# Fitting a helical minibinder to an arylesterase

An enzyme's surface mixes greasy side chains with charged groups and exposed backbone. The chemical problem for a binder is to cover the greasy parts closely without burying polar groups that then have no partner. Our target is an arylesterase from Paracoccaceae, and our binder is a three-helix miniprotein of 63 residues.

Here is the target: MAEKVHLIAFGDSLTSGWGLLDHEGFVPQLRNWMAAEGEDVRIVLSGVSGETTAGGLARLDWALSDELQGIILELGGNDILRGIPPDEARTNLAAMLEICRQRGLEVLLVGMPVAANYGPDYQAEFAAIWPDLAAEFGVALYPNFLAALGDAPAEVVRFMQEDGIHPNAEGVRLIVADIGPEVRALVARIRAK

And here is the starting binder: MSLEEEKLKLIKEVRKMAAESKNPKIDPSIYVLLMLIFHNKDDEFAVKKLKEIKKEVEEIISE

Computed backbone of the complex, before any changes:
Amino acid sequence: MAEKVHLIAFGDSLTSGWGLLDHEGFVPQLRNWMAAEGEDVRIVLSGVSGETTAGGLARLDWALSDELQGIILELGGNDILRGIPPDEARTNLAAMLEICRQRGLEVLLVGMPVAANYGPDYQAEFAAIWPDLAAEFGVALYPNFLAALGDAPAEVVRFMQEDGIHPNAEGVRLIVADIGPEVRALVARIRAK
Amino acid sequence: MSLEEEKLKLIKEVRKMAAESKNPKIDPSIYVLLMLIFHNKDDEFAVKKLKEIKKEVEEIISE
Repeated sequence: MAEKVHLIAFGDSLTSGWGLLDHEGFVPQLRNWMAAEGEDVRIVLSGVSGETTAGGLARLDWALSDELQGIILELGGNDILRGIPPDEARTNLAAMLEICRQRGLEVLLVGMPVAANYGPDYQAEFAAIWPDLAAEFGVALYPNFLAALGDAPAEVVRFMQEDGIHPNAEGVRLIVADIGPEVRALVARIRAK
Repeated sequence: MSLEEEKLKLIKEVRKMAAESKNPKIDPSIYVLLMLIFHNKDDEFAVKKLKEIKKEVEEIISE
């Protein structure tokens, strides 16, 4: 029987399961999905509401206990909200990836759709950060955590809670089913070391 | 109206405009921004940002 694999889900409020029952959130559903696929994993939830890439960088070493073997890294949304220069966010994410590399962690980098709220140049520069860094560091990329819910706001709203902005339990299920194969691949890379 | 109440009202307005729009420039990234703003403890910043986003969405819809 293979040993249990230890992962951390590291990010902001998008990583949490706000407004959902304990079993309905992203991490509980991902654990269940992985178990149904025959994977024995522990996943630590480490999300901080409002956190920027700078904030994530500042706390990453303290969050990484020695038994952790892989990370699902989801940050950048709060940088976009605040209009942080893309070069600054890129530098912070790259520094986090370097810490992960030196600790021997396998990485799944999680991107998100970038709104045009600061114009198309900002949008394009910020959106390039995740694929560029994934290629530079040789880590896997899940490019858009909302992709499973649809391509248009009208499609996505079906999968939102009554507040209309947080995914409901079914929305989380769809996201988990879509990202799950990438998390399985992450586990496979960890076991192959 | 308190800043928190204004924040929540603006969130509802922006999500409704986005969900009803057929303009391809308005895409699901708006929900990422709204989720993150909902959790922002600085209500003055959040309200200011929401007004900017609302104005931008209105301009796109009017194109």

All the structures and binding effects we discuss are computed, and it would take experiments to confirm them. Each mutant is built on the best design so far, which we call the parent, and is compared with it. Our first parent has no reliable predicted position on the target.

## Around the three helices and the loop

We begin with Ser62Lys, near the end of the binder's helix 3, and predicted binding is about the same. A small hydroxyl gives way to a long, positive side chain, but neither version settles into a definite binding mode. We keep the parent.

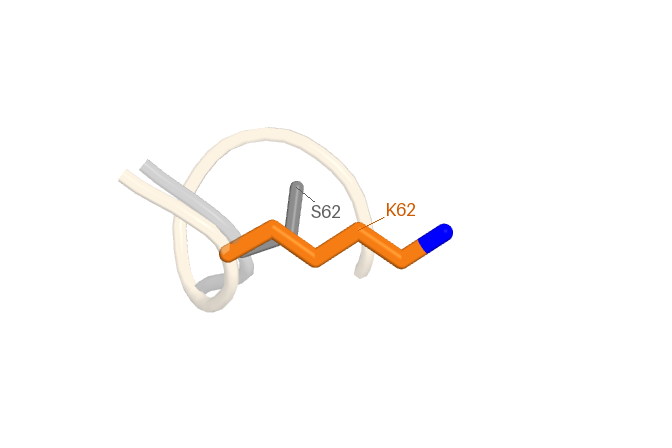
Ser62Lys in close-up, with the old side chain gray and the new one orange; blue is used for target residues, though none is near enough to appear here. Only one of the repeated predictions is pictured each time, with dashes for its possible hydrogen bonds; some don't hold up in repeat predictions, and the text doesn't count them.

Asp27Tyr, in the loop leading into helix 2, is a poorer predicted binder. The swap trades a small acid for an aromatic ring. An aspartate just ahead of a helix often stabilizes its first turn, so that support may be lost, but we have no trustworthy docking in which to check.

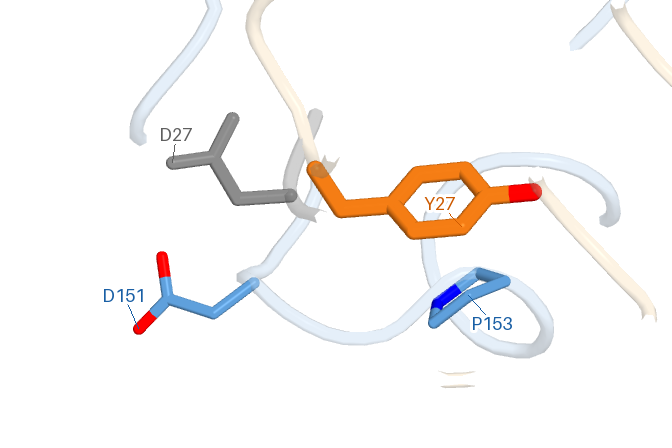
Asp27Tyr, shown with target Asp151 and Pro153.

With Ile11Arg/Ala18Lys we again have a poorer predicted binder. Two nonpolar residues on helix 1 become long and positively charged. The placement is uncertain before and after, and we cannot divide the cost between the swaps.

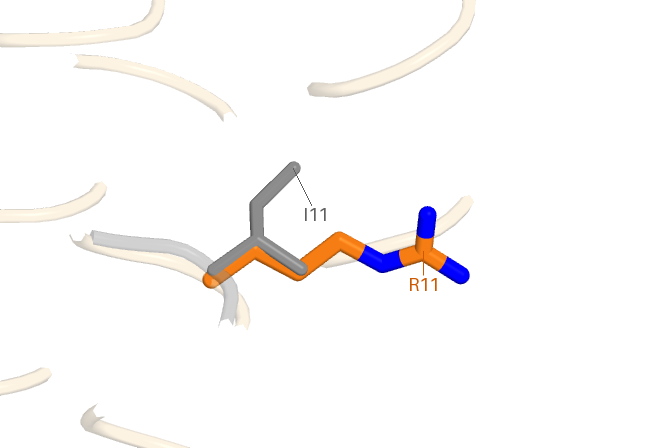
Ile11Arg, with the old binder laid onto the new pose and no target residue close enough to draw.

Glu56His, on helix 3, leaves predicted binding roughly where it was. An acid becomes a mostly neutral ring, the binder's position remains unresolved, and the parent stays.

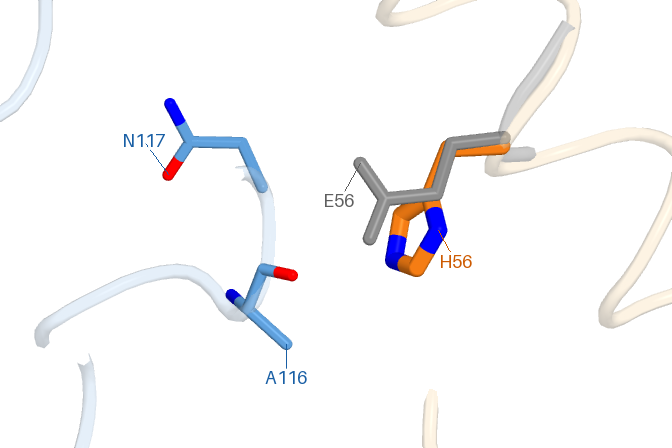
Position 56 in Glu56His, alongside target Ala116 and Asn117.

Met35Arg makes a poorer predicted binder. Here a flexible, hydrophobic side chain in the middle of helix 2 is replaced by a charged one. Burying that charge would be expensive, although neither design docks clearly enough to show that this is the cause.

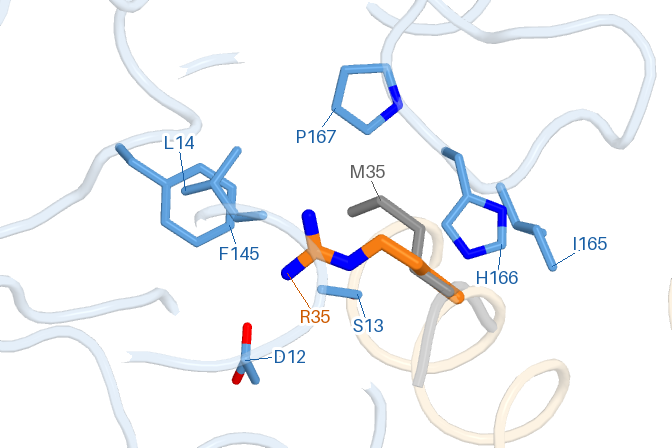
Met35Arg among target residues including Leu14, Phe145, Ile165 and His166.

The double mutant Asp27Leu/Ser29Val is also a poorer predicted binder. It makes the loop and the start of helix 2 greasier, yet the binder still finds no dependable position. Both mutants that remove Asp27 have fared worse, though here the valine could be responsible.

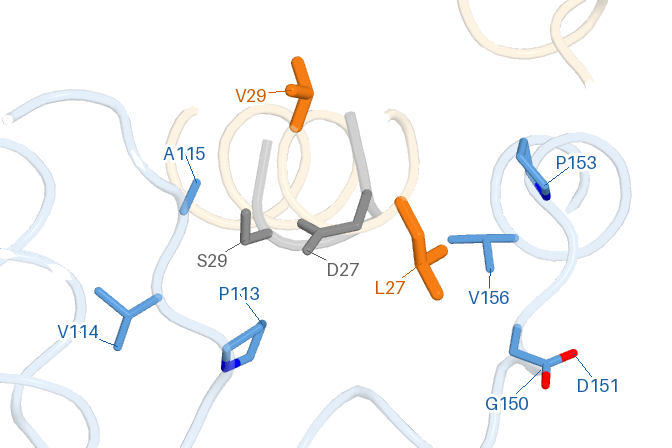
Asp27Leu/Ser29Val, with target Pro113 to Ala115, Asp151 and Pro153 among the residues drawn.

## Along helix 2

Pro28Met, at the start of helix 2, is a better predicted binder. With proline there was no clear binding mode. Now there is one, and the methionine lies against target Leu146, Asp151, Ala152 and Val156. Proline is short and rigid, whereas methionine can extend and bend, which plausibly lets it fill this partly hydrophobic patch. This mutant becomes the parent.

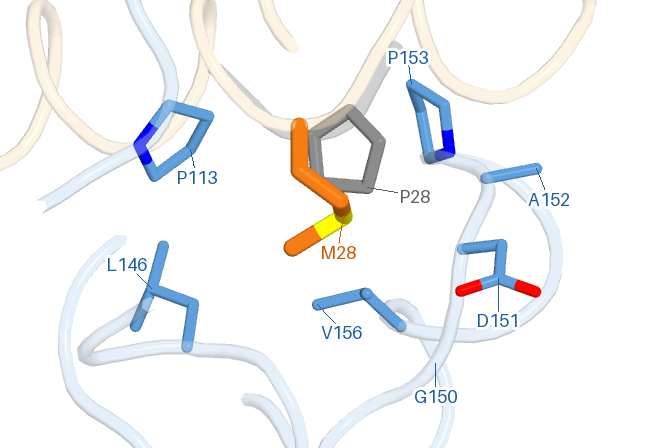
Pro28Met beside target Leu146, the stretch from Gly150 to Pro153, and Val156.

From that parent, Leu33Arg is a poorer predicted binder. The binder's leucine rests on target Leu81 and Ala115, and with arginine the whole docking becomes uncertain. A long, charged side chain is probably hard to accommodate against those nonpolar neighbors, so we set the swap aside.

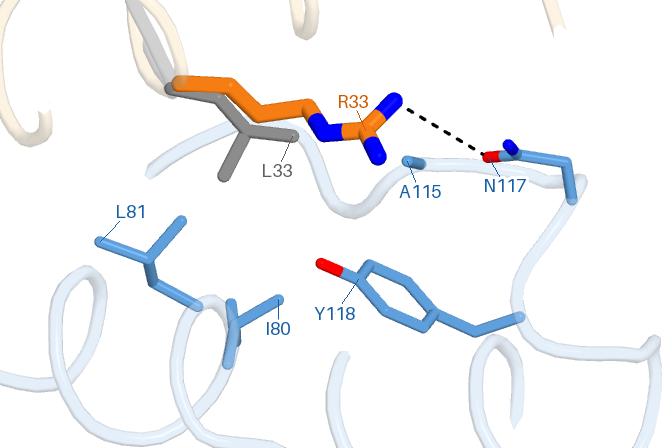
Leu33Arg, shown with target Ile80, Leu81, Ala115, Asn117 and Tyr118.

Asp27Glu/Phe38Gln is a far poorer predicted binder. In the parent, Asp27 only grazes target Asp151 and Pro153, while Phe38 on helix 2 presses against target Ile165 and His166. The mutant has no reliable placement. Losing the aromatic ring is a tempting explanation, but the longer acid at position 27 arrives with it and could share the blame.

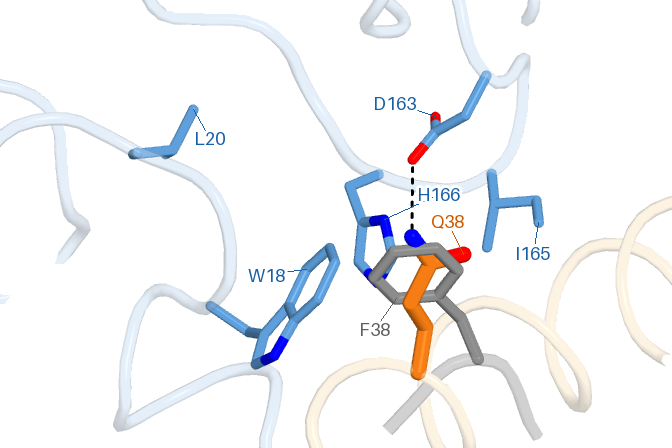
The Phe38Gln swap, with target Trp18, Leu20, Asp163, Ile165 and His166.

## Near the target's Ile165 loop and Pro153

Arg15Ala, on helix 1, is a far better predicted binder. Arginine and alanine both touch target Gly164, so the changes in contact lie elsewhere. Binder Met28 now reaches target Pro153, binder Tyr31 meets target Ile165, and binder Met35 meets target His166.

Notice that removing atoms has added contacts. One reading is that the bulky arginine holds the binder away from the target loop, and that alanine, which also suits a helix, lets helix 2 seat more closely. We carry this swap forward alongside Met28.

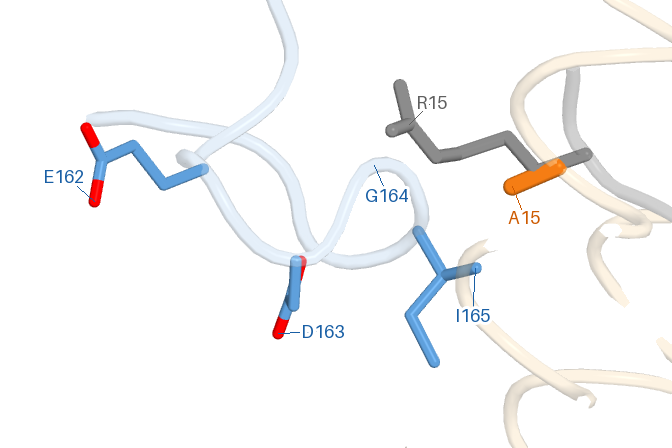
Arg15Ala next to the target segment from Glu162 to Ile165.

Next, Met28Leu/Phe45Leu is a far poorer predicted binder. Leu28 covers much the same patch as methionine, exchanging target Gly150 for Leu146. On helix 3, Phe45 lies against target Leu81 and Arg82, whereas the smaller leucine keeps no steady contact.

The rest of the interface shifts too. Binder Tyr31 leaves target Ile165 and hydrogen bonds to the backbone of target Pro153. Binder Leu33 and Leu36 lose target Leu81 and Asn78, respectively, while binder Ala19 and Phe38 gain target Val157 and Trp18. The missing ring may loosen the grip around target Leu81, but neither swap is tested alone. We keep the parent.

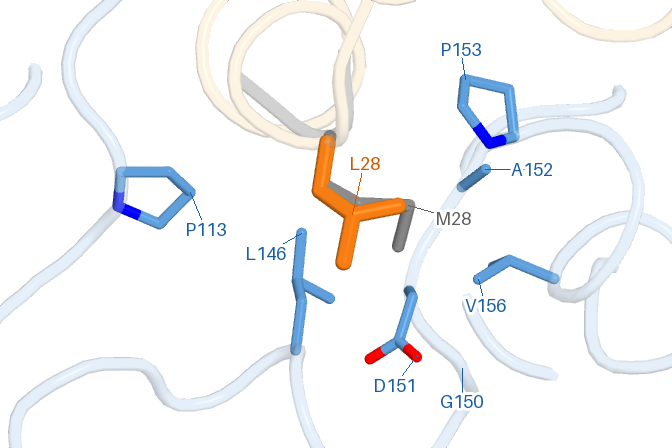
The Met28Leu swap, with target Leu146, Gly150 to Pro153 and Val156 among its neighbors.

Leu34Asp, on helix 2, likewise gives a far poorer predicted binder. The leucine sits against target Ile165, and with aspartate there is no longer a convincing binding mode. A carboxylate in this hydrophobic setting would likely shed water and get little in return. Aspartate is also a weak helix former.

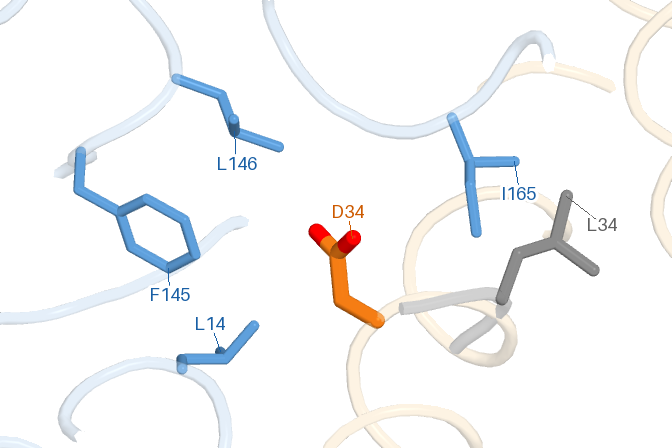
Leu34Asp, with the mutant laid onto the parent's pose beside target Leu14, Phe145, Leu146 and Ile165.

## Around the target's Leu81 and across the binder

Leu33Gln/Asp43Glu is a better predicted binder. Gln33 touches target Leu81 and Ala115 just as leucine does, and position 43, on helix 3, has no lasting target contact as either acid. The contacts therefore do not explain the gain. Neutral glutamine may suit this spot where charged arginine does not, or glutamate may steady its helix. We cannot separate those ideas, and both swaps enter the new parent.

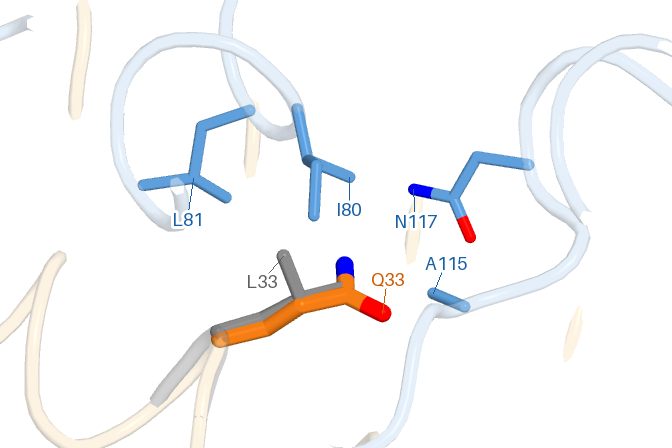
The Leu33Gln swap, shown with target Ile80, Leu81, Ala115 and Asn117.

Met28Gln/Gln33Ile is a far poorer predicted binder. The parent's methionine spreads across target Leu146, Gly150 to Pro153, and Val156. Glutamine instead touches target Pro113 and Leu146 and hydrogen bonds to target Asn144 and the backbone of Leu146 and Gly150. Its own backbone also bonds to that of target Asp151. Meanwhile, Ile33 keeps target Leu81 but loses Ala115.

We have seen some of the knock-on changes before. Binder Tyr31 trades target Ile165 for the Pro153 backbone, binder Leu36 loses target Asn78, and binder Ala19 gains target Val157. That pattern accompanies both replacements of Met28, which suggests that methionine helps set how the binder sits, though each comes with a second swap. The extra hydrogen bonds do not rescue this mutant, and the parent stands.

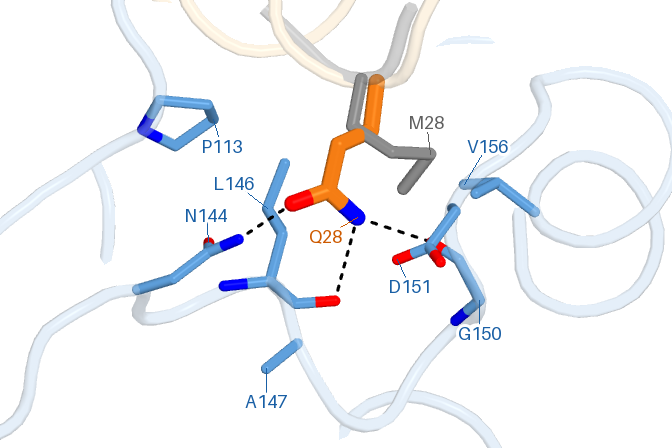
The Met28Gln swap amid target residues including Pro113, Asn144, Leu146, Gly150 and Asp151.

For Lys49Ile, on helix 3, predicted binding is about unchanged. The lysine leans on target Leu81 and hydrogen bonds to its backbone and to target Tyr118. Isoleucine only brushes Leu81, while binder Met35 picks up target Phe145. Perhaps the lysine's bonds add little because water competes for them, or perhaps the new packing compensates. We retain the lysine.

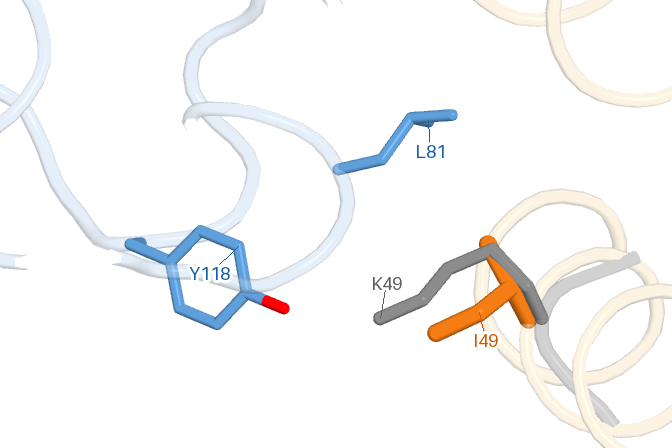
Lys49Ile, with target Leu81 and Tyr118.

Val14Ile, on helix 1, is neither a clearly better nor a clearly poorer predicted binder. Neither side chain makes steady contact with the target, which fits the lack of effect from one extra carbon. Valine stays.

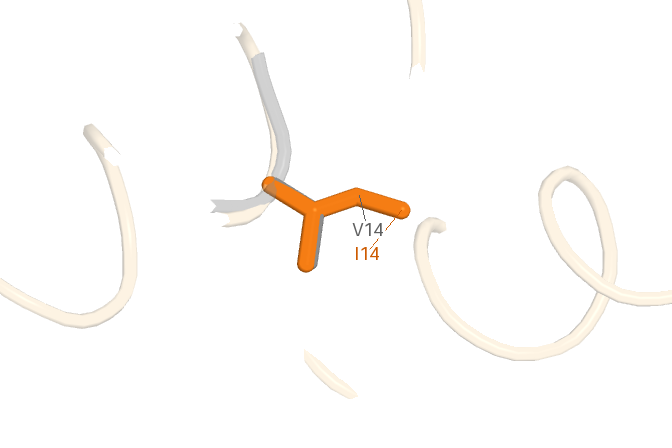
Val14Ile, with no target residue near enough to be drawn.

## The whole interface

The best design carries Arg15Ala/Pro28Met/Leu33Gln/Asp43Glu. It is a far better predicted binder than the starting design, and its interface is modelled with confidence.

Its sequence is: MSLEEEKLKLIKEVAKMAAESKNPKIDMSIYVQLMLIFHNKDEEFAVKKLKEIKKEVEEIISE

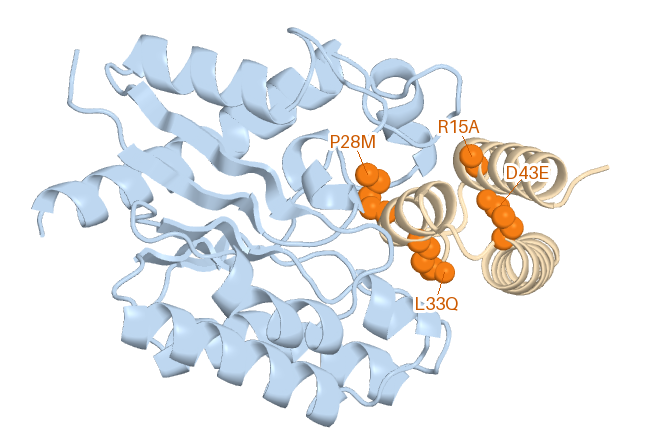
The final complex, with the target pale blue, the binder pale orange and the side chains that differ from the start as orange spheres.

So what does this target want? The predictions favor a largely hydrophobic helix 2 laid across the site. At one end, they favor a long, flexible methionine at binder position 28, against target Leu146, Pro153 and Val156. Binder Tyr31, Leu34, Met35 and Phe38 gather around target Ile165, while binder Val32 covers target Met112, Pro113 and Phe145. Binder Leu36, Ile37 and Phe45 meet target Leu81, and binder His39 hydrogen bonds to target His166. Several of these positions are never varied, so their roles rest on the modelled structure alone.

Beside that core, the predictions favor a small residue at binder position 15, facing target Gly164. They accept neutral glutamine at position 33, tested together with glutamate at 43, and are fairly indifferent to the swaps tried at 14 and 49. They disfavor arginine at 33 or 35 and aspartate at 34. Less certainly, they argue against replacing Asp27 or giving up the rings at 38 and 45. Overall, they favor close nonpolar packing, with room for the helix to seat, over added charge or extra hydrogen bonds.